Designing a minibinder against a PAAR domain-containing protein

The starting design is a 63-residue helical minibinder that lays its fourth helix across loops of a PAAR domain-containing protein from Gammaproteobacteria. All structures here are predicted, and every binding outcome is inferred from them rather than measured.

Target sequence: MSNKAVIRLNDTMDHGGKVITAIDGYVYQGIPVAGKGDLVVCPKCEDTFPIVEGSESLKYQGRQITLEGMCTACGAKLITSQKKLLA

Starting design: SVKELLKANGSPTEAAKEVVDSGAAKEAAAEAERLLQQEKNGEERDNIEAFKLQVIALLDARS

Backbone model:
């Protein structure tokens, strides 16, 4: 029905917690966008984990851009905070 | 122009795909950057910013 929104620093997950690293230099509305390999902190799993998915069609300096609904290594699904920058 | 393209396509995503597909991406990204220096806040600025970022990311993924 609609394209998926990109994930940014401090976006949350369905486990709780948030994205804690992001891609330097790729910034939307003042908040840098996250990509594959960026870290989340997960209070349910009590650890930090990498984001393990990213877009094949959107990249910045070789880094795949991560979209809402994509997963972390702990199985959490990412939740976006904006609906303008879509993939 | 970028503003006209955004109006015609209804979304920054579709507008970005159009300029990349037509070979006008470099010119459109430069125009978007100039417009962002002039636009303050608001939905128009947010759409122009999203358009620029989409163009950049599409080009990088296709290179």
């Amino acid at each position: 029905m609609s394209n998926k929104a990109v994930i940014r620093l401090n976006d949350t997950m369905d486990h709780g917690g948030k994205v804690i690293t992001a891609i330097d230099g790729y910034v939307y509305q003042g908040i840098p966008v996250a990509g594959k390999g960026d870290l989340v902190v997960c209070p349910k799993c009590e650890d930090t984990f990498p984001i393990v998915e990213g877009s094949e069609s959107l990249k910045y300096q070789g880094r795949q851009i991560t979209l809402e609904g994509m997963c972390t290594a702990c199985g959490a699904k990412l939740i976006t905070s904006q609906k303008k920058l879509l993939a | 122009s970028v503003k006209e393209l955004l109006k015609a396509n209804g979304s920054p995503t579709e507008a970005a795909k159009e300029v990349v597909d037509s070979g006008a991406a470099k010119e459109a990204a430069a125009e978007a950057e100039r417009l962002l220096q002039q636009e303050k806040n608001g939905e128009e600025r947010d759409n122009i910013e999203a358009f620029k970022l989409q163009v950049i990311a599409l080009l990088d993924a296709r290179s």

Early in helix 4, binder E43, D46, N47 and E49 make polar contacts with target Y28, Q29 and K84. In the middle, binder A50, L53 and Q54 cover a hydrophobic patch formed by target Y26, Y28, L58 and L85. The far end follows target S57 through Q61. Below, target residues are always marked as such, and all others belong to the binder.

1. Problem: L53 lies against target Y26, Y28 and L85. What does L53F do to the starting design? Solution: Predicted affinity is lower. The variant cannot be placed reliably on the target, perhaps because the rigid ring fits this patch less well than leucine.

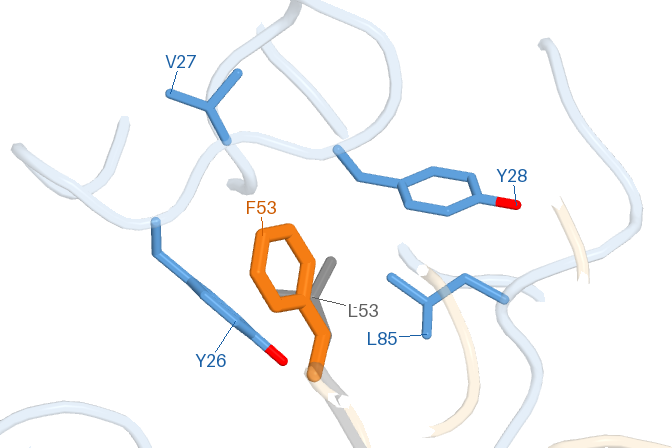
L53F beside target Y26, Y28 and L85, with the old side chain gray, the new one orange and target residues blue. Throughout, dashed lines are the polar contacts of just the one model drawn; the text goes by what most predictions agree on, which may be fewer bonds.

2. Problem: Q54 touches target L58 and L85 and hydrogen-bonds to the target L86 backbone, while A57 meets target Y26, L58 and K59. How does Q54T+A57V fare? Solution: Predicted affinity is about unchanged, so the starting design stays. V57 adds packing with target K59, Y60 and I65, but T54 loses the hydrogen bond and only grazes the surface. The changes may cancel.

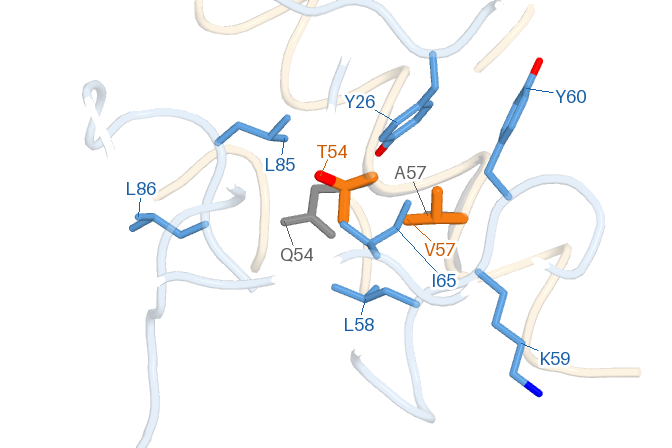
Q54T+A57V among target Y26, L58, Y60, I65 and L85.

3. Problem: D46 and E49 both contact target Y28 and Q29, largely through hydrogen bonds. What follows from D46F+E49Q? Solution: The variant is expected to be a much weaker binder. No dependable bound arrangement emerges. Removing both carboxylates plausibly disrupts the polar contacts holding this end of the helix.

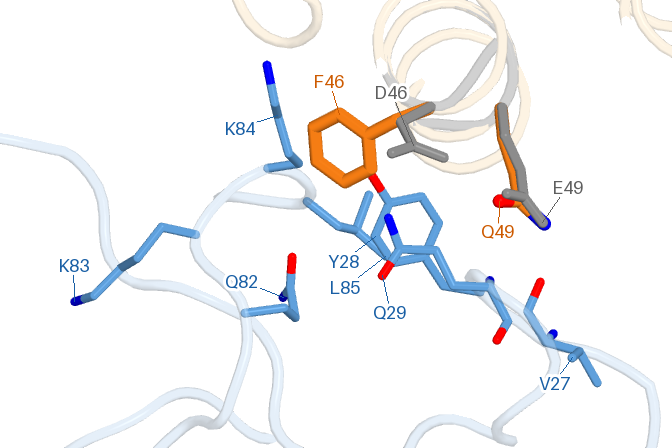
D46F+E49Q, overlaid on the earlier pose, near target Y28, Q29 and K84.

4. Problem: Q38, in helix 3, has no lasting contact with the target. What does Q38T do? Solution: It is expected to enhance affinity greatly, giving the best design so far. T38 also stays off the interface, but D46 gains packing and a salt bridge with target K84. The effect seems indirect, possibly through the positioning of helix 4.

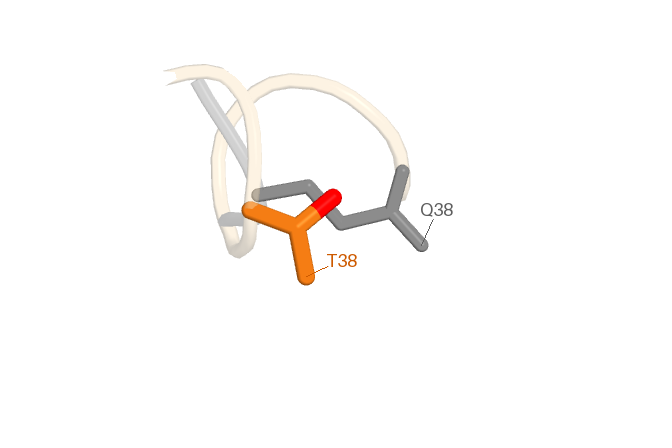
Q38T, with no target residue near enough to draw.

5. Problem: A29 is off the interface in helix 3, and A50 rests against target Y28 and L85. What is the effect of A29I+A50V? Solution: Predicted affinity is higher, and both substitutions are kept. V50 also reaches target K84, and I56 gains target Y26. T13 loses its hydrogen bond to target L86, while D46 rearranges its bond to target Y28 and loses packing with target K84. Valine probably fills the space better, though I29 may contribute.

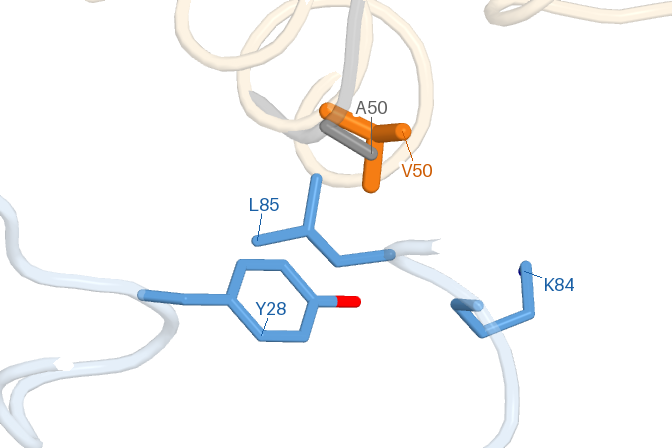
A50V beside target Y28, K84 and L85.

6. Problem: E49, Q54 and D60 hydrogen-bond to the backbone of target Q29, L86 and Q61, respectively. How does E49V+Q54L+D60Y compare with the best design so far? Solution: The predicted effect is strongly negative. The binder's placement becomes uncertain, plausibly because these polar anchors are replaced together.

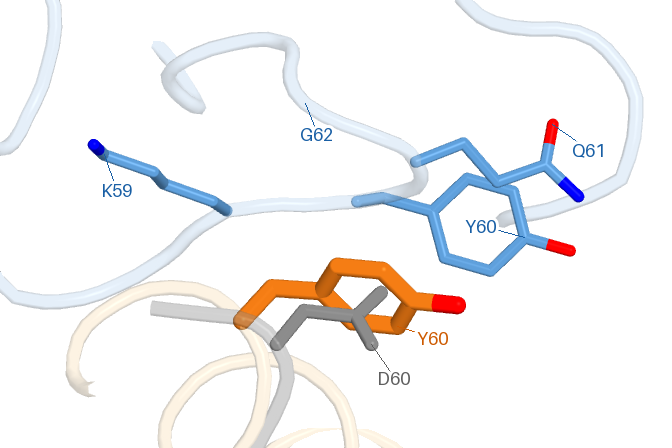
D60Y, overlaid on the earlier pose, near target K59, Y60 and Q61.

7. Problem: Q54 contacts target L85 and L86, whereas A24 in helix 3 and G42 and R62 in helix 4 make no consistent contact. What comes of A24V+G42P+Q54S+R62Q? Solution: The variant is expected to be a stronger binder and is carried forward. S54 only brushes target Y26 and L85, so contacts do not explain the gain. Proline may steady the start of helix 4, but its effect is not isolated.

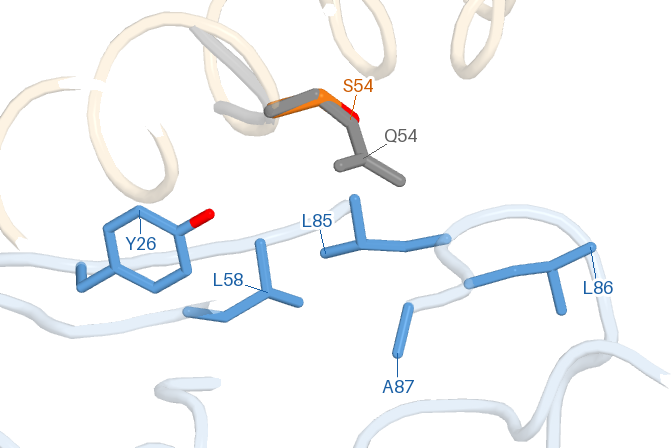
Q54S near target Y26, L85 and L86.

8. Problem: V50 touches target Y28, K84 and L85, while A25, K26 and R34 lie off the interface in helix 3. What does A25G+K26E+R34Q+V50A do? Solution: Predicted affinity is much lower. A50 reaches only target Y28, although T13 regains its bond to target L86. Lost packing is a likely cause, and glycine may also loosen helix 3.

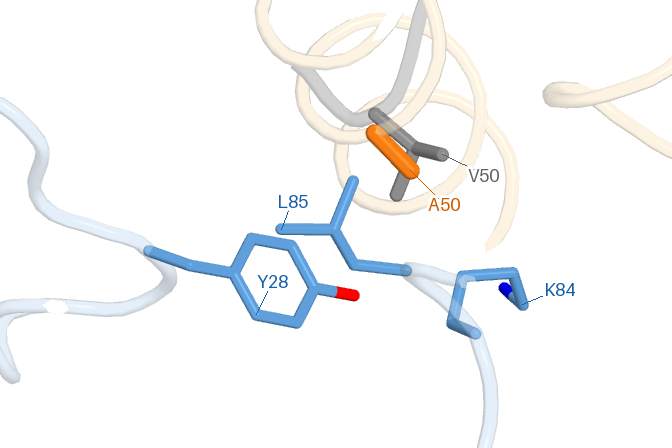
V50A beside target Y28, K84 and L85.

9. Problem: L5 in helix 1 and the loop residues S11 and N41 have no regular target partners. How does L5A+S11L+N41D fare? Solution: The predicted effect is positive, making this the best design so far. L11 lightly touches target L86, and T13 now nestles against that residue. Better cover for this leucine may help, though no single substitution can take the credit.

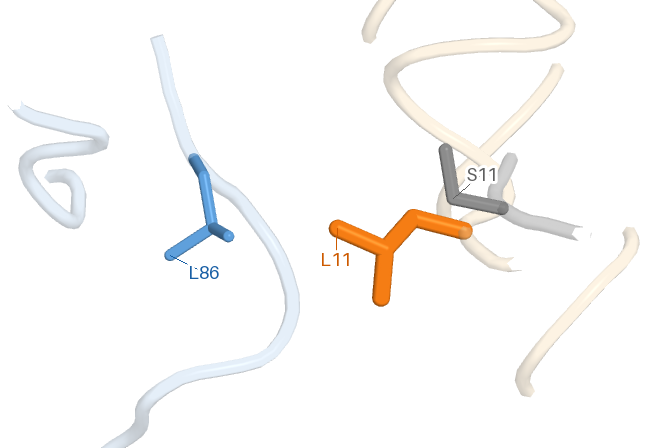
S11L near target L86.

10. Problem: V50 and L53 share target Y28 and L85 as partners. What happens with V50Y+L53Y? Solution: The pair is expected to reduce affinity sharply. No trustworthy pose is found, suggesting that two tyrosines crowd a closely fitted surface.

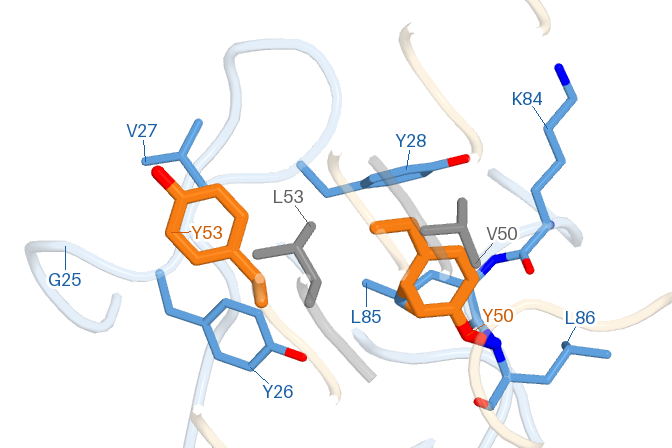
V50Y+L53Y among target Y26, Y28, K84 and L85.

11. Problem: N47 hydrogen-bonds to target K84, L53 covers the central patch, and I56 touches target Y26 and Y60. What does N47D+L53I+I56A do? Solution: Predicted affinity is far lower. D47 forms a salt bridge with target K84 and I53 keeps leucine's contacts, but A56 loses both tyrosines. That lost packing is the likeliest cause.

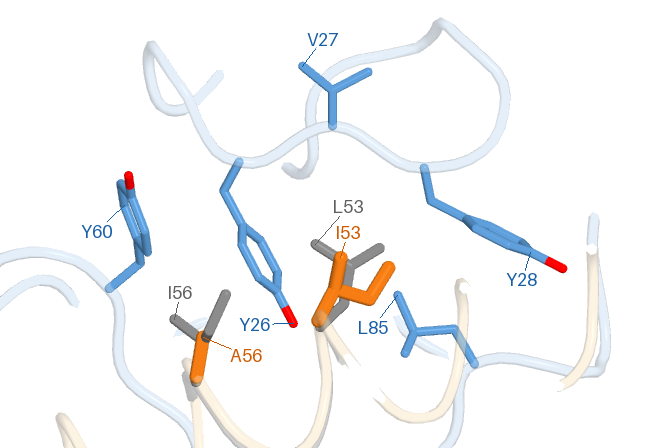
L53I+I56A near target Y26, Y28, Y60 and L85.

12. Problem: T38 is off the interface, V50 meets target Y28, K84 and L85, and S54 skims target Y26 and L85. What about T38E+V50A+S54N? Solution: The variant is expected to be a much weaker binder. N54 bonds to the target L86 backbone and E43 pairs with target K84, but A50 and D46 both lose packing against target Y28. That loss, or the removal of T38, may outweigh the new bonds.

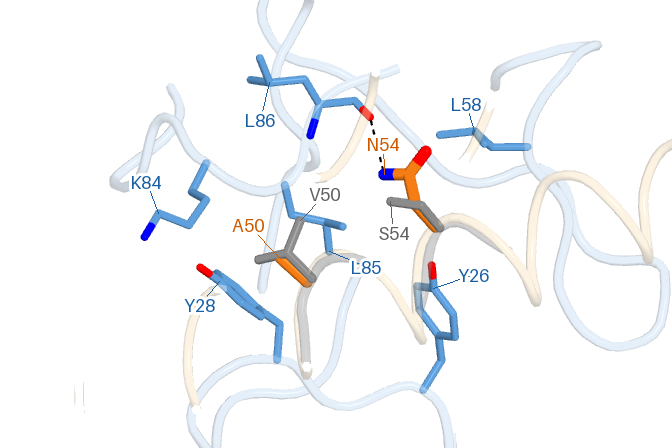
V50A+S54N near target Y28, K84, L85 and L86.

13. Problem: D46, E49 and V50 surround target Y28, and A57 sits against target Y26 and L58. How does D46E+E49D+V50A+A57I fare? Solution: The predicted effect is strongly negative. The complex is too uncertain to assign contacts. The acids keep their charge but change reach, which may break hydrogen bonds, and the altered bulk at positions 50 and 57 could also matter.

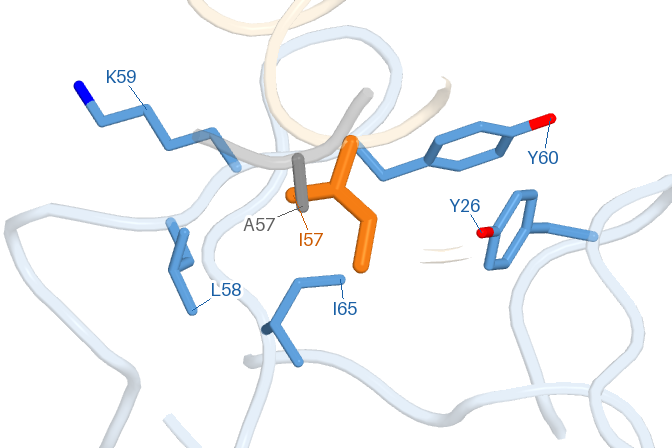
A57I among target Y26, L58, K59, Y60 and I65.

14. Problem: T13, in helix 2, touches target L85 and L86, and L53 touches target Y26, Y28 and L85. What does T13D+L53I do? Solution: It is expected to reduce affinity greatly. I53 retains the same partners, but D13 disengages. A charged side chain probably suits the two target leucines poorly.

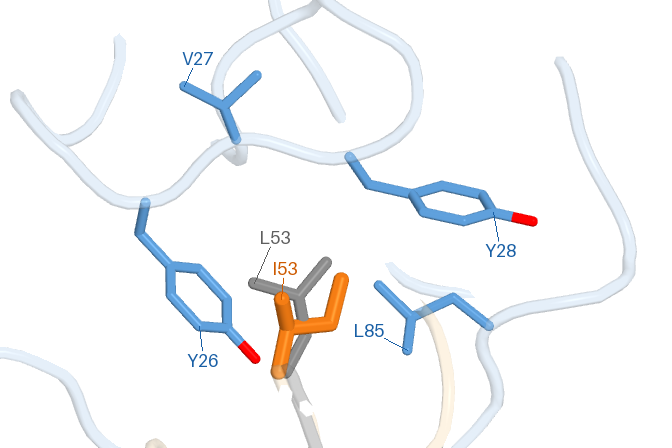
L53I beside target Y26, Y28 and L85.

15. Problem: L11 grazes target L86, and A61 tucks against target S57, L58 and K59. What follows from L11M+A61L? Solution: Predicted affinity is much lower. M11 keeps the light touch, whereas L61 loses all of alanine's contacts, suggesting too little room for leucine there.

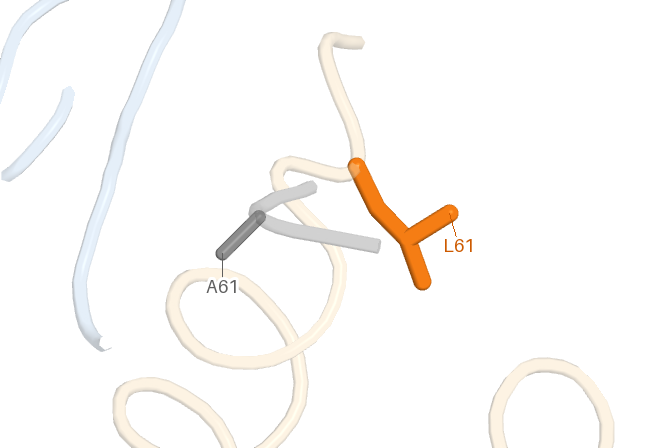
A61L, with the old binder overlaid on the new pose and no target residue near enough to draw.

16. Problem: L53 spans target Y26, Y28 and L85. What is the effect of L53A? Solution: The variant is expected to be a far weaker binder. It has no well-defined position on the target, probably because a methyl group leaves the central patch unfilled.

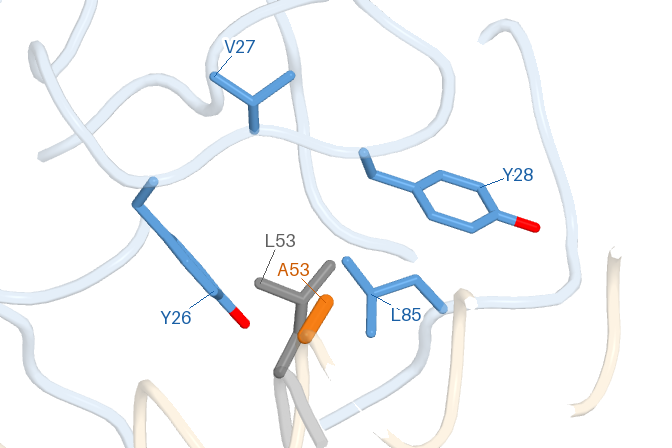
L53A beside target Y26, Y28 and L85.

17. Problem: L53 occupies the central patch, and A61 meets target S57, L58 and K59. How does L53W+A61D fare? Solution: The predicted effect is strongly negative. The binder cannot be positioned with confidence. Tryptophan's bulk, aspartate's size and charge, or both could be responsible.

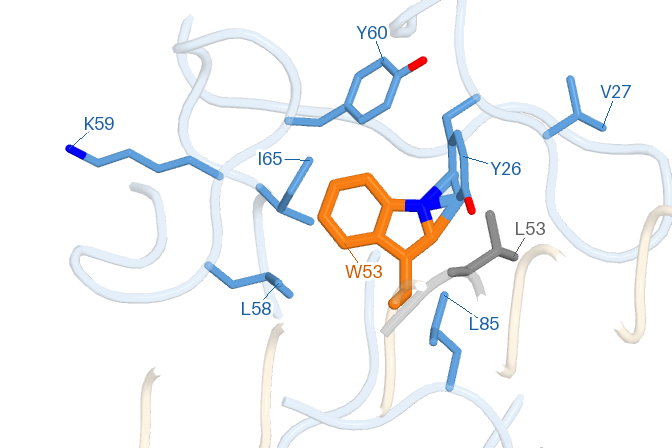
L53W near target Y26, L58, Y60 and L85.

18. Problem: L53 contacts target Y26, Y28 and L85. What does L53I do alone? Solution: Predicted affinity is essentially unchanged, and leucine stays. I53 preserves the packing and the backbone hydrogen bond to target Y26, presumably because it is similar in size and hydrophobicity. This points to the accompanying substitutions as the cause of the losses in variants 11 and 14.

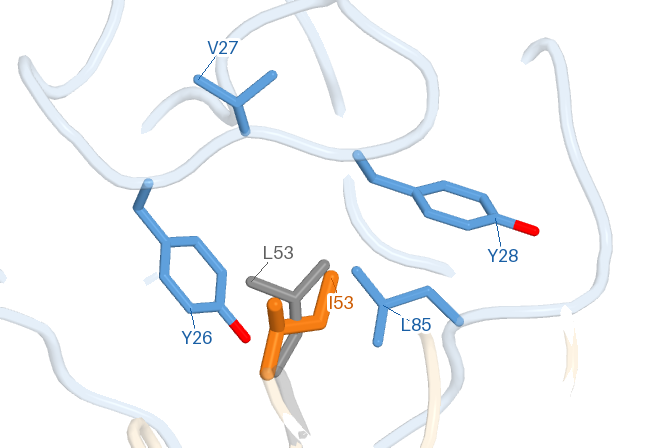
L53I with target Y26, V27, Y28 and L85.

19. Problem: A61 lies against target S57, L58 and K59. What does A61E do? Solution: It is expected to reduce affinity sharply. E61 still touches target S57 and K59 but loses target L58 and forms no salt bridge. As with leucine and aspartate here, the side chain may be too large for a close approach.

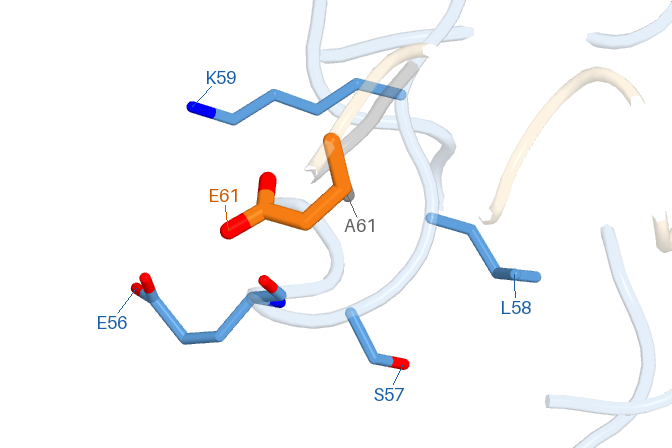
A61E beside target S57, L58 and K59.

The best design overall is variant 9, which is expected to be a far stronger binder than the start. It carries L5A+S11L+A24V+A29I+Q38T+N41D+G42P+A50V+Q54S+R62Q.

Final design: SVKEALKANGLPTEAAKEVVDSGVAKEAIAEAERLLQTEKDPEERDNIEVFKLSVIALLDAQS

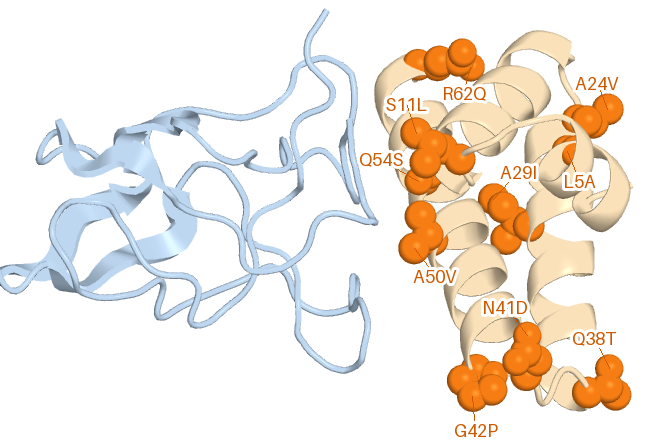
The final complex, with the target pale blue, the binder pale orange and side chains that differ from the start as orange spheres.

For this target, the predictions favor a helix with a closely fitted aliphatic center. Position 53 suits leucine or isoleucine against target Y26, Y28 and L85. Valine at 50 and isoleucine at 56 appear to extend that surface, although they were changed only alongside other positions. Alanine is favored at 61, while 57 takes alanine and perhaps valine. Position 54 can be a small serine, without a hydrogen bond to the target.

Around this center, the predictions favor keeping D46, N47 and E49 for polar contacts with target Y28, Q29 and K84, D60 for the target Q61 backbone, and T13 beside target L85 and L86. Threonine at 38 is favored even though it lies outside the interface. They argue against aromatic residues or alanine at 53, larger residues at 61 and probably aspartate at 13, and against trimming the hydrophobic center or replacing several polar anchors at once.